# Side-chain swaps in an antibody Fv against ribosomal protein bS6

The target is bS6, a protein of the small ribosomal subunit, from Spirochaetaceae. The site spans several β-strands and adjoining loops, mixing hydrophobic and charged side chains. Every structure and binding outcome here is computed, and none is measured.

Target sequence: MRTYEAACVFKAEEEKYQASREEVLKVLKELGAESIKEHDMAVRTLAYQIEGELQAHYLVFEFKMDPASAHQIEDRVKYFDDLLRILVTRQDD

Starting Fv: VH: EVQLVESGGGLVQPGGSLRLSCAASGFTDDDYTMHWVRQAPGKGLEWVAGIYVSSDFTYYADSVKGRFTISADTSKNTAYLQMNSLRAEDTAVYYCARDQGEYFSAFEYWGQGTLVTVSS VL: DIQMTQSPSSLSASVGDRVTITCRASQFDIFGEAAWYQQKPGKAPKLLIYGADKLASGVPSRFSGSGSGTDFTLTISSLQPEDFATYYCQQSFFFRATFGQGTKVEIK

Co-folded model of the target and the binder:
Amino acid sequence: MRTYEAACVFKAEEEKYQASREEVLKVLKELGAESIKEHDMAVRTLAYQIEGELQAHYLVFEFKMDPASAHQIEDRVKYFDDLLRILVTRQDD
Amino acid sequence: EVQLVESGGGLVQPGGSLRLSCAASGFTDDDYTMHWVRQAPGKGLEWVAGIYVSSDFTYYADSVKGRFTISADTSKNTAYLQMNSLRAEDTAVYYCARDQGEYFSAFEYWGQGTLVTVSS
Amino acid sequence: DIQMTQSPSSLSASVGDRVTITCRASQFDIFGEAAWYQQKPGKAPKLLIYGADKLASGVPSRFSGSGSGTDFTLTISSLQPEDFATYYCQQSFFFRATFGQGTKVEIK
């Protein structure tokens, strides 16, 4: 078990944000995430359009997970239409 | 009008600890990030740590992760940098900085810096 | 981690010259933007450019920024005596900032 962060960029519309947030959270739980914490970074202006969006809702999930499972996160969420970008990073050595 | 003032710098031995403070005044916005950026003598700028005050989310450069802790007390408009296990290479002027509000990546407001010297 | 490489490390130019400083990120960032700072000896850095091409408040219009992705440029269209300083590019990657190594501009 290692500590990870999943930095997520969601569409800014509230209903789309909440639905896609819940989809990502479900994937994290299915992959065995423990001690999940959410850091809401609010709606921000994007420097470049992403899929036609000029704003996005930024959220960071912090959690503990087995490294093999954490490697699967990005593939499991890559077709979520309202998740514009995700980056998973390991926070402990 | 708006101002950031660092304090707490000084001389410390390797392995020691020091706590820096960054007092902010004149700001009316309460949704921001605060950062520490250091500059070793004769060297360039190195970002050290940041905090998004609204969610208490913290982030660190790899060179200080595990040794330094950034925090904020929004009731006092003050950010802190707790520096533990100090090394000679941590010797620098430490600036606090604040984003310009629209983008996280641009530091519009800077203090004048506080010197930390780590030597035996 | 993203590394930012500035070029050149130093330059010497005359008043009125057009000066160009470049900055390259080691990998793409989803924000895709850069900031540029000016620093004079003994002073804190001063923001010049944010969002790759947006001029910060109070900065003379002779300063401009351009670029996207991994390649960014700061241009001073007509160098003035007060522009001797060290210039830093900076990019963030999901809230982590990274500075270039700096470019010293000398007026001569």

Numbering runs sequentially along each chain. Binder residues are marked VH or VL, and unmarked residues belong to the target. Each mutant is built from, and compared with, the parent sequence, meaning the best design so far.

## The surfaces around Glu5 and Val9

The first mutant swaps VH phenylalanine 57 to tyrosine and VH phenylalanine 104 to methionine. The former lies against Glu5, His39, Met41 and Val60, the latter against Arg44. By the model's reckoning, this mutant is a stronger binder, and it becomes the parent sequence. VH Tyr57 keeps the ring's contacts and adds a hydrogen bond to Glu5, while VH Met104 reaches Tyr58 as well as Arg44. Either could account for the gain.

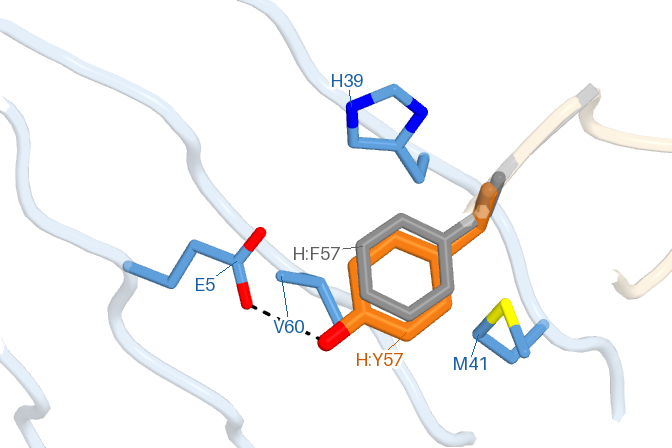
VH phenylalanine 57 to tyrosine beside Glu5, His39, Met41 and Val60, with the old side chain gray, the new one orange and target residues blue. These views use one predicted model apiece and draw its polar contacts as dashes; the discussion ignores those that don't recur across predictions.

Swapping VH tyrosine 57 to phenylalanine removes the hydroxyl facing Glu5. It comes with VL phenylalanine 31 to serine, where the ring touches Val9, Leu46, Ile50, Leu84 and Arg85. Together, the swaps decrease predicted affinity. The Glu5 hydrogen bond disappears and VL Ser31 only grazes Tyr58, so both polar pairing and hydrophobic burial probably suffer.

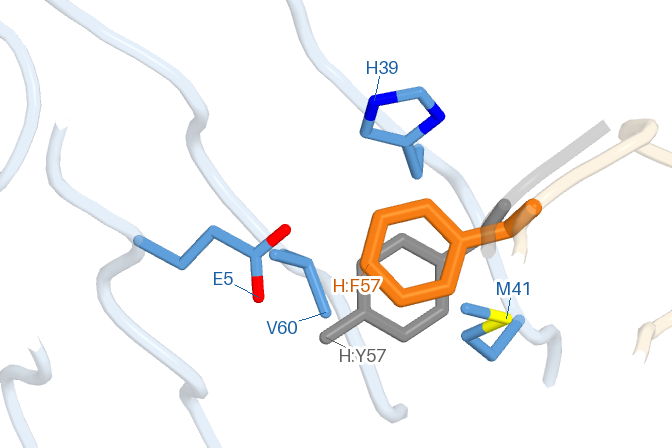
VH tyrosine 57 to phenylalanine, with Glu5, His39, Met41 and Val60.

VL phenylalanine 31 to valine, made alone, shrinks the side chain on that same patch. Basically, predicted binding stays where it is, and the parent sequence stands. Valine retains Val9, Ile50 and Arg85 but gives up Leu46 and Leu84, suggesting that a modest hydrophobic group suffices.

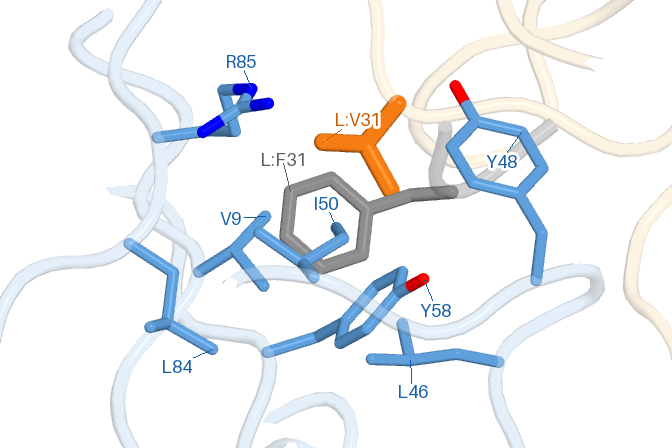
VL phenylalanine 31 to valine, with Val9, Leu46, Ile50, Leu84 and Arg85.

## The Thr45 segment and the His39 strand

The next mutant combines VH tyrosine 103 to glutamine, VH methionine 104 to proline and VL isoleucine 30 to proline. The old residues touch, respectively, Thr45; Arg44 and Tyr58; and Ile50 and Arg85. Here predicted binding holds about steady, and the swaps are not kept. VH Gln103 meets Arg44 and Tyr58 and forms backbone hydrogen bonds with Thr45 and Ala47. VH Pro104 rests on Tyr48, which VL Pro30 just brushes. Gains and losses may cancel.

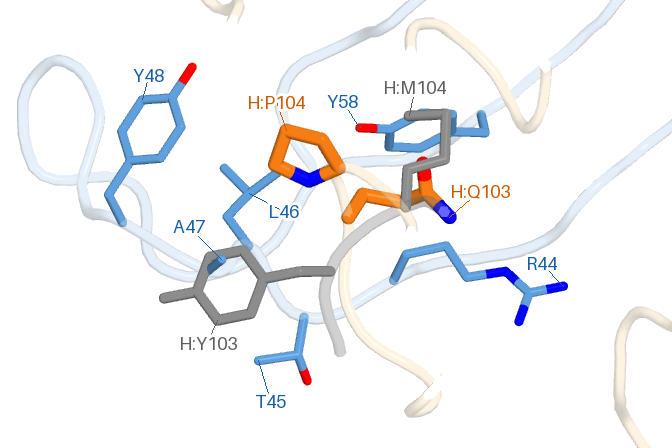
VH tyrosine 103 to glutamine and methionine 104 to proline near Arg44, Thr45, Ala47, Tyr48 and Tyr58, with the old binder overlaid on the new pose.

VH serine 55 to leucine is paired with VH aspartate 56 to threonine and VL phenylalanine 94 to leucine. The serine makes a backbone hydrogen bond with His39, the aspartate skims His39, and the phenylalanine covers Ala7, Cys8 and Val9. The model rates this mutant a far weaker binder. It yields no reliable placement, so crowding at His39 and loss of the broad ring are only possible explanations.

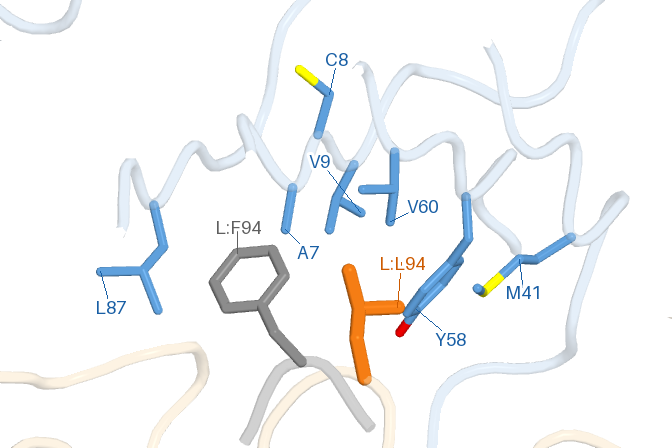
VL phenylalanine 94 to leucine, with Ala7, Cys8, Val9 and Leu87.

Another mutant carries VH tyrosine 57 to arginine, VL phenylalanine 31 to tyrosine and VL phenylalanine 94 to proline. These rings contact the Glu5–Met41 surface, the Val9–Ile50 patch and Ala7 through Val9, respectively. The combination sharply decreases predicted affinity. The model cannot settle on a bound arrangement, and no single swap can be blamed.

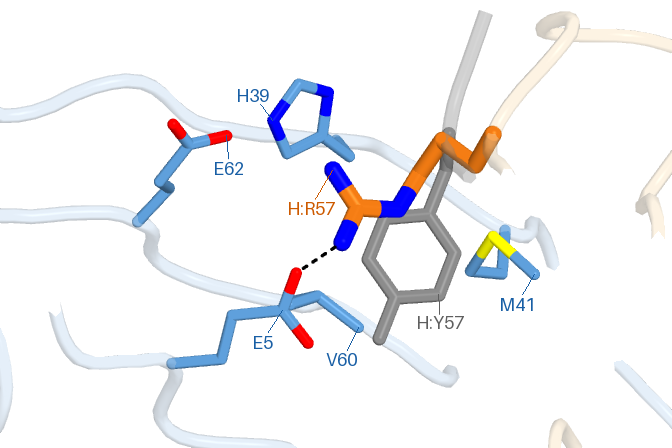
VH tyrosine 57 to arginine, with Glu5, His39, Met41, Val60 and Glu62.

VH aspartate 56 to serine alters a residue at the fringe of His39, while VL isoleucine 30 to methionine alters one touching Ile50 and Arg85. Predicted binding goes essentially nowhere, so the parent sequence remains. VH Ser56 makes no lasting contact, and VL Met30 trades the old packing for a backbone hydrogen bond with Tyr48. Neither original side chain seems essential.

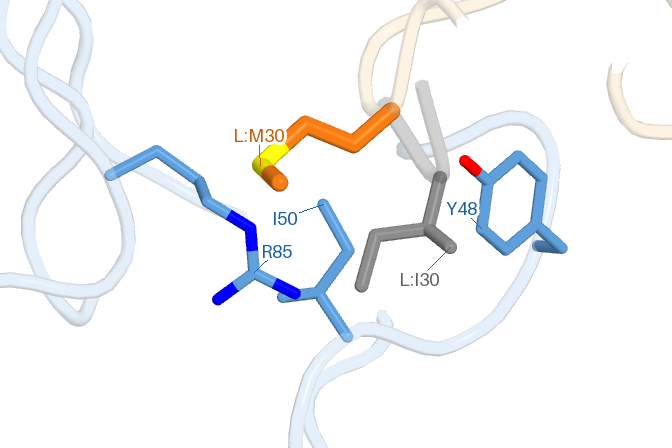
VL isoleucine 30 to methionine, with Tyr48, Ile50 and Arg85.

VH serine 55 to glycine removes a side chain beside His39, and VL phenylalanine 31 to tyrosine adds a hydroxyl on the Val9–Ile50 patch. Here the pair lowers predicted binding. The Fv repositions, VH Gly55 loses the His39 hydrogen bond, and VL Tyr31 keeps only Arg85. The hydroxyl may be awkward to bury, or glycine may loosen its loop.

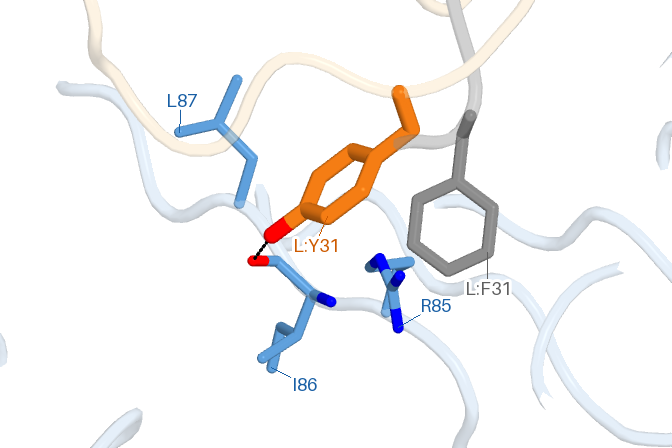
VL phenylalanine 31 to tyrosine near Arg85, Ile86 and Leu87, with the old binder overlaid on the new pose.

VH tyrosine 57 to arginine returns, now with VH tyrosine 103 to glutamate. The first ring hydrogen-bonds to Glu5 and covers Met41 and Val60, and the second touches Thr45. By the model's reckoning, this mutant is a far weaker binder. No trustworthy complex emerges. Arginine could in principle pair with Glu5, but may replace the ring's flat packing poorly, although it is never tested alone.

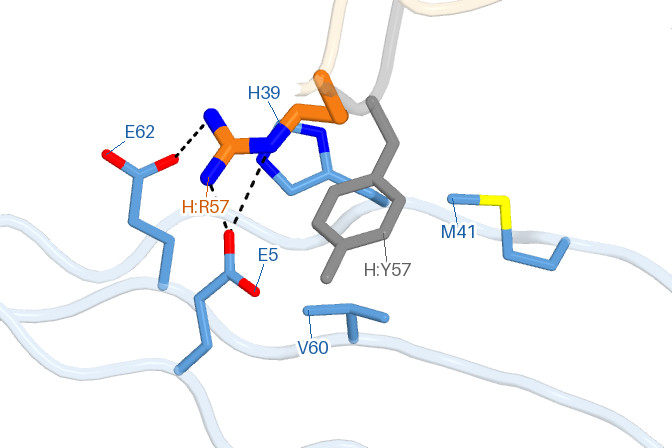
VH tyrosine 57 to arginine, shown with Glu5, His39, Met41, Val60 and Glu62.

## Ile50, Met41 and their neighbors

VL isoleucine 30 to proline is now made alone, replacing the side chain against Ile50 and Arg85. This swap increases predicted affinity and enters the parent sequence. VL Pro30 forms a backbone hydrogen bond with Tyr48. Methionine does so too without benefit, so proline's stiffening of CDR-L1 is a likelier explanation. The accompanying CDR-H3 swaps may mask this gain in the earlier triple mutant.

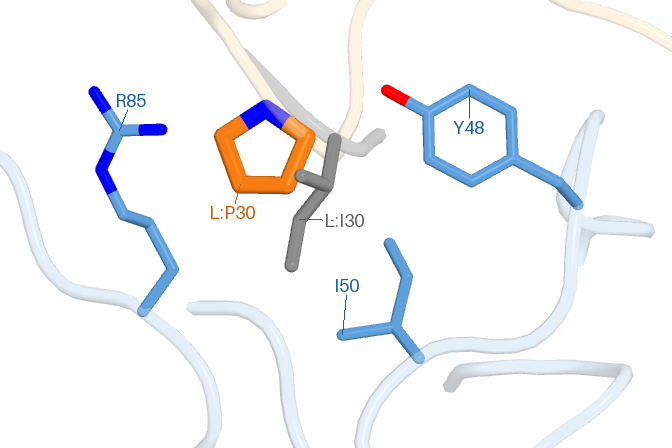
VL isoleucine 30 to proline, with Tyr48, Ile50 and Arg85.

VH tyrosine 52 to glutamate replaces a ring on Met41, and VL aspartate 29 to glutamate lengthens a salt-bridge partner of Arg85. Basically, the pair pushes predicted binding downward. VH Glu52 still touches Met41 and gains a salt bridge to Arg44, and VL Glu29 keeps its own. However, VH Ser55 loses Asp40 and VL Phe95 loses Tyr58. An exposed ion pair may not repay the lost packing.

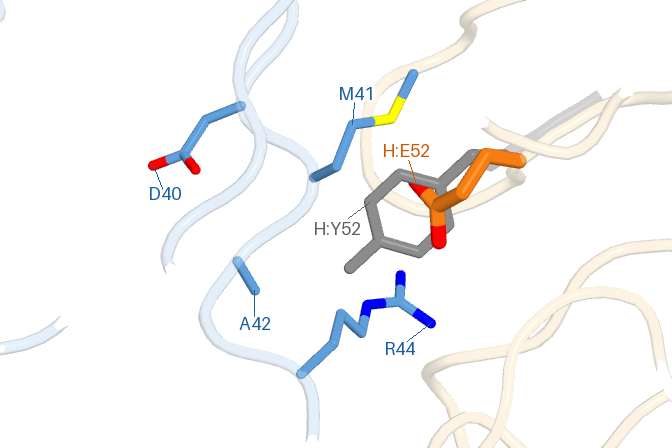
VH tyrosine 52 to glutamate, with Asp40, Met41, Ala42 and Arg44.

VH tyrosine 103 to aspartate changes the residue on Thr45, while VL phenylalanine 95 to isoleucine changes the one on Met41 and Tyr58. Here the swaps lower predicted binding. VH Asp103 hardly reaches Ala47, VL Ile95 only skims Met41, and VH Ser55 lets go of His39 and Asp40. The smaller side chains probably leave gaps that new polar contacts with Arg44 cannot offset.

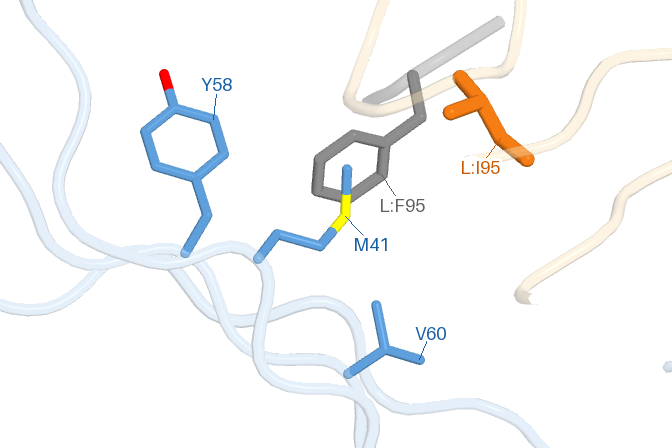
VL phenylalanine 95 to isoleucine, with Met41, Tyr58 and Val60.

VH tyrosine 52 to isoleucine and VH tyrosine 103 to leucine put aliphatic groups in place of the rings on Met41 and Thr45. The model judges this mutant a far weaker binder. VH Ile52 still meets Met41 and VH Leu103 moves to Tyr58, but the Fv sits differently and VH Ser55 again detaches, while Arg44 gains polar partners. Hydrophobicity alone apparently cannot replace both tyrosines.

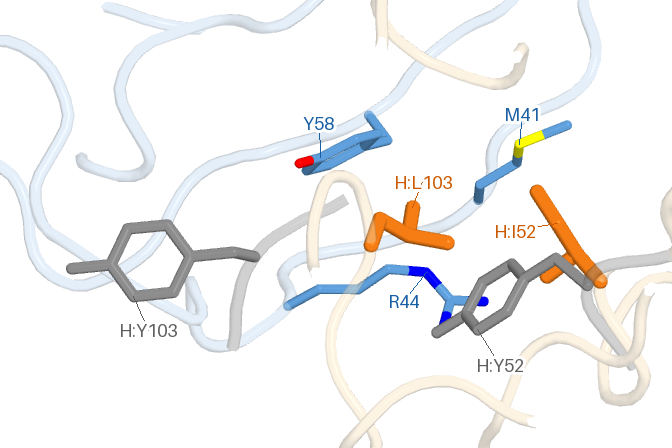
VH tyrosine 52 to isoleucine and tyrosine 103 to leucine near Met41, Arg44 and Tyr58, with the old binder overlaid on the new pose.

A further mutant joins VH serine 55 to tyrosine, VH aspartate 56 to serine and VH methionine 104 to valine. The original serine nestles against His39 and Asp40, the aspartate grazes His39, and the methionine touches Tyr58. These swaps greatly decrease predicted affinity. No dependable pose results. Since VH Ser56 is tolerated earlier, suspicion falls on the bulky tyrosine or the shorter valine.

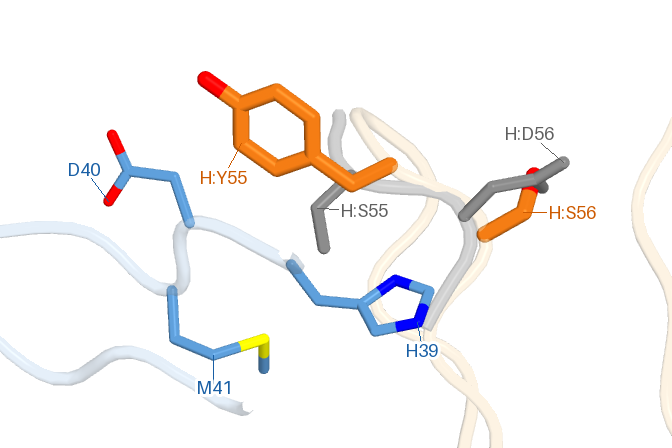
VH serine 55 to tyrosine and aspartate 56 to serine near His39, Asp40 and Met41, with the mutant overlaid on the earlier design's pose.

## The rim and CDR-L1

VH glycine 101 to serine and VL glycine 32 to methionine add side chains at positions that lightly touch Arg44 and Tyr48, respectively. The pair pushes predicted binding upward, and both swaps join the parent sequence. Contacts stay just as faint and do not explain the gain. Replacing glycines may restrain the loops.

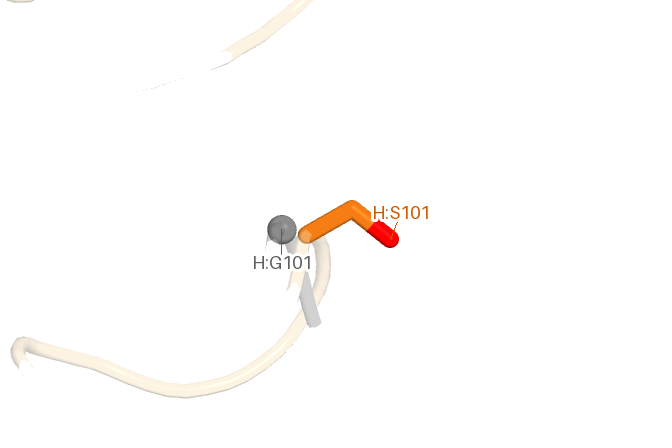
VH glycine 101 to serine, with no target residue near enough to draw.

VH aspartate 30 to serine and VL alanine 97 to serine, both without persistent target contacts, accompany VL phenylalanine 31 to leucine on the Val9–Ile50 patch. Here the combination raises predicted binding and is kept. VL Leu31 holds Val9, Ile50 and Arg85, as valine does, and neither serine engages the target. Some contacts elsewhere are lost, so the source of the gain is unclear.

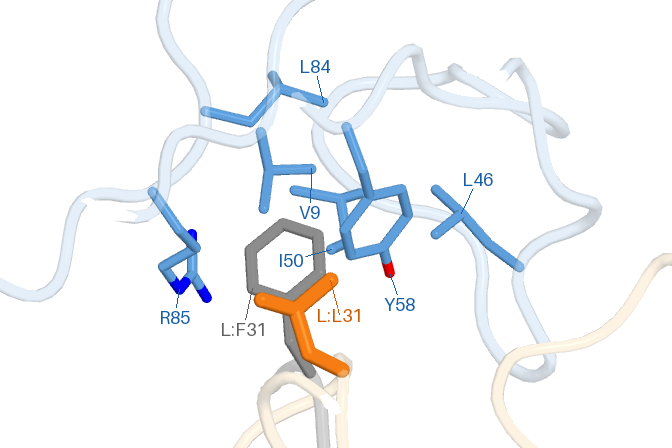
VL phenylalanine 31 to leucine, with Val9, Leu46, Ile50, Leu84 and Arg85.

## The interface as a whole

This last mutant is the best overall, with a confidently modelled interface and far better predicted binding than the start. It carries VH Ser30, Tyr57, Ser101 and Met104, and VL Pro30, Leu31, Met32 and Ser97.

Final Fv: VH: EVQLVESGGGLVQPGGSLRLSCAASGFTDSDYTMHWVRQAPGKGLEWVAGIYVSSDYTYYADSVKGRFTISADTSKNTAYLQMNSLRAEDTAVYYCARDQSEYMSAFEYWGQGTLVTVSS VL: DIQMTQSPSSLSASVGDRVTITCRASQFDPLMEAAWYQQKPGKAPKLLIYGADKLASGVPSRFSGSGSGTDFTLTISSLQPEDFATYYCQQSFFFRSTFGQGTKVEIK

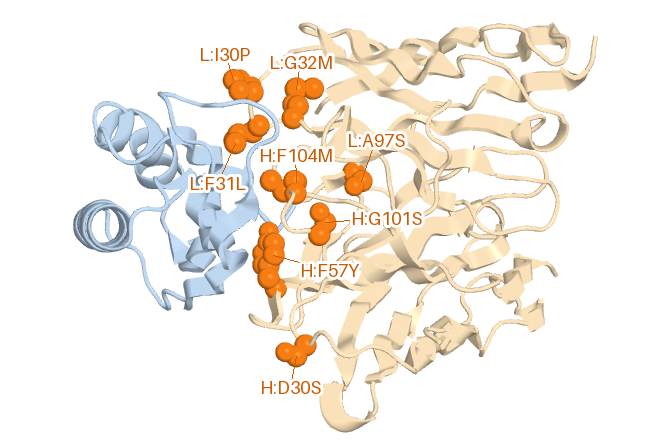
The final complex, with the target pale blue, the binder pale orange and side chains that differ from the start as orange spheres.

The predictions favor aromatic cover of the target's strands. VH Tyr57 spans His39, Met41 and Val60 while hydrogen-bonding to Glu5, and VH Tyr52 and VL Phe95 also meet Met41. VL Phe94 covers Ala7, Val9 and Arg85 through Leu87, with VH Tyr103 on Thr45 and VH Met104 on Tyr58.

They also favor a small serine at VH 55 against His39 and Asp40, a nonpolar side chain at VL 31, which need not be aromatic, and proline at VL 30. VL Asp29 supplies a salt bridge to Arg85.

The modelled outcomes argue against bulk or glycine at VH 55, arginine at VH 57, polar groups at VL 31, and trading the central rings for acidic or aliphatic residues, even when Arg44 gains a salt bridge. These cautions come from combined swaps, so each remains an inference.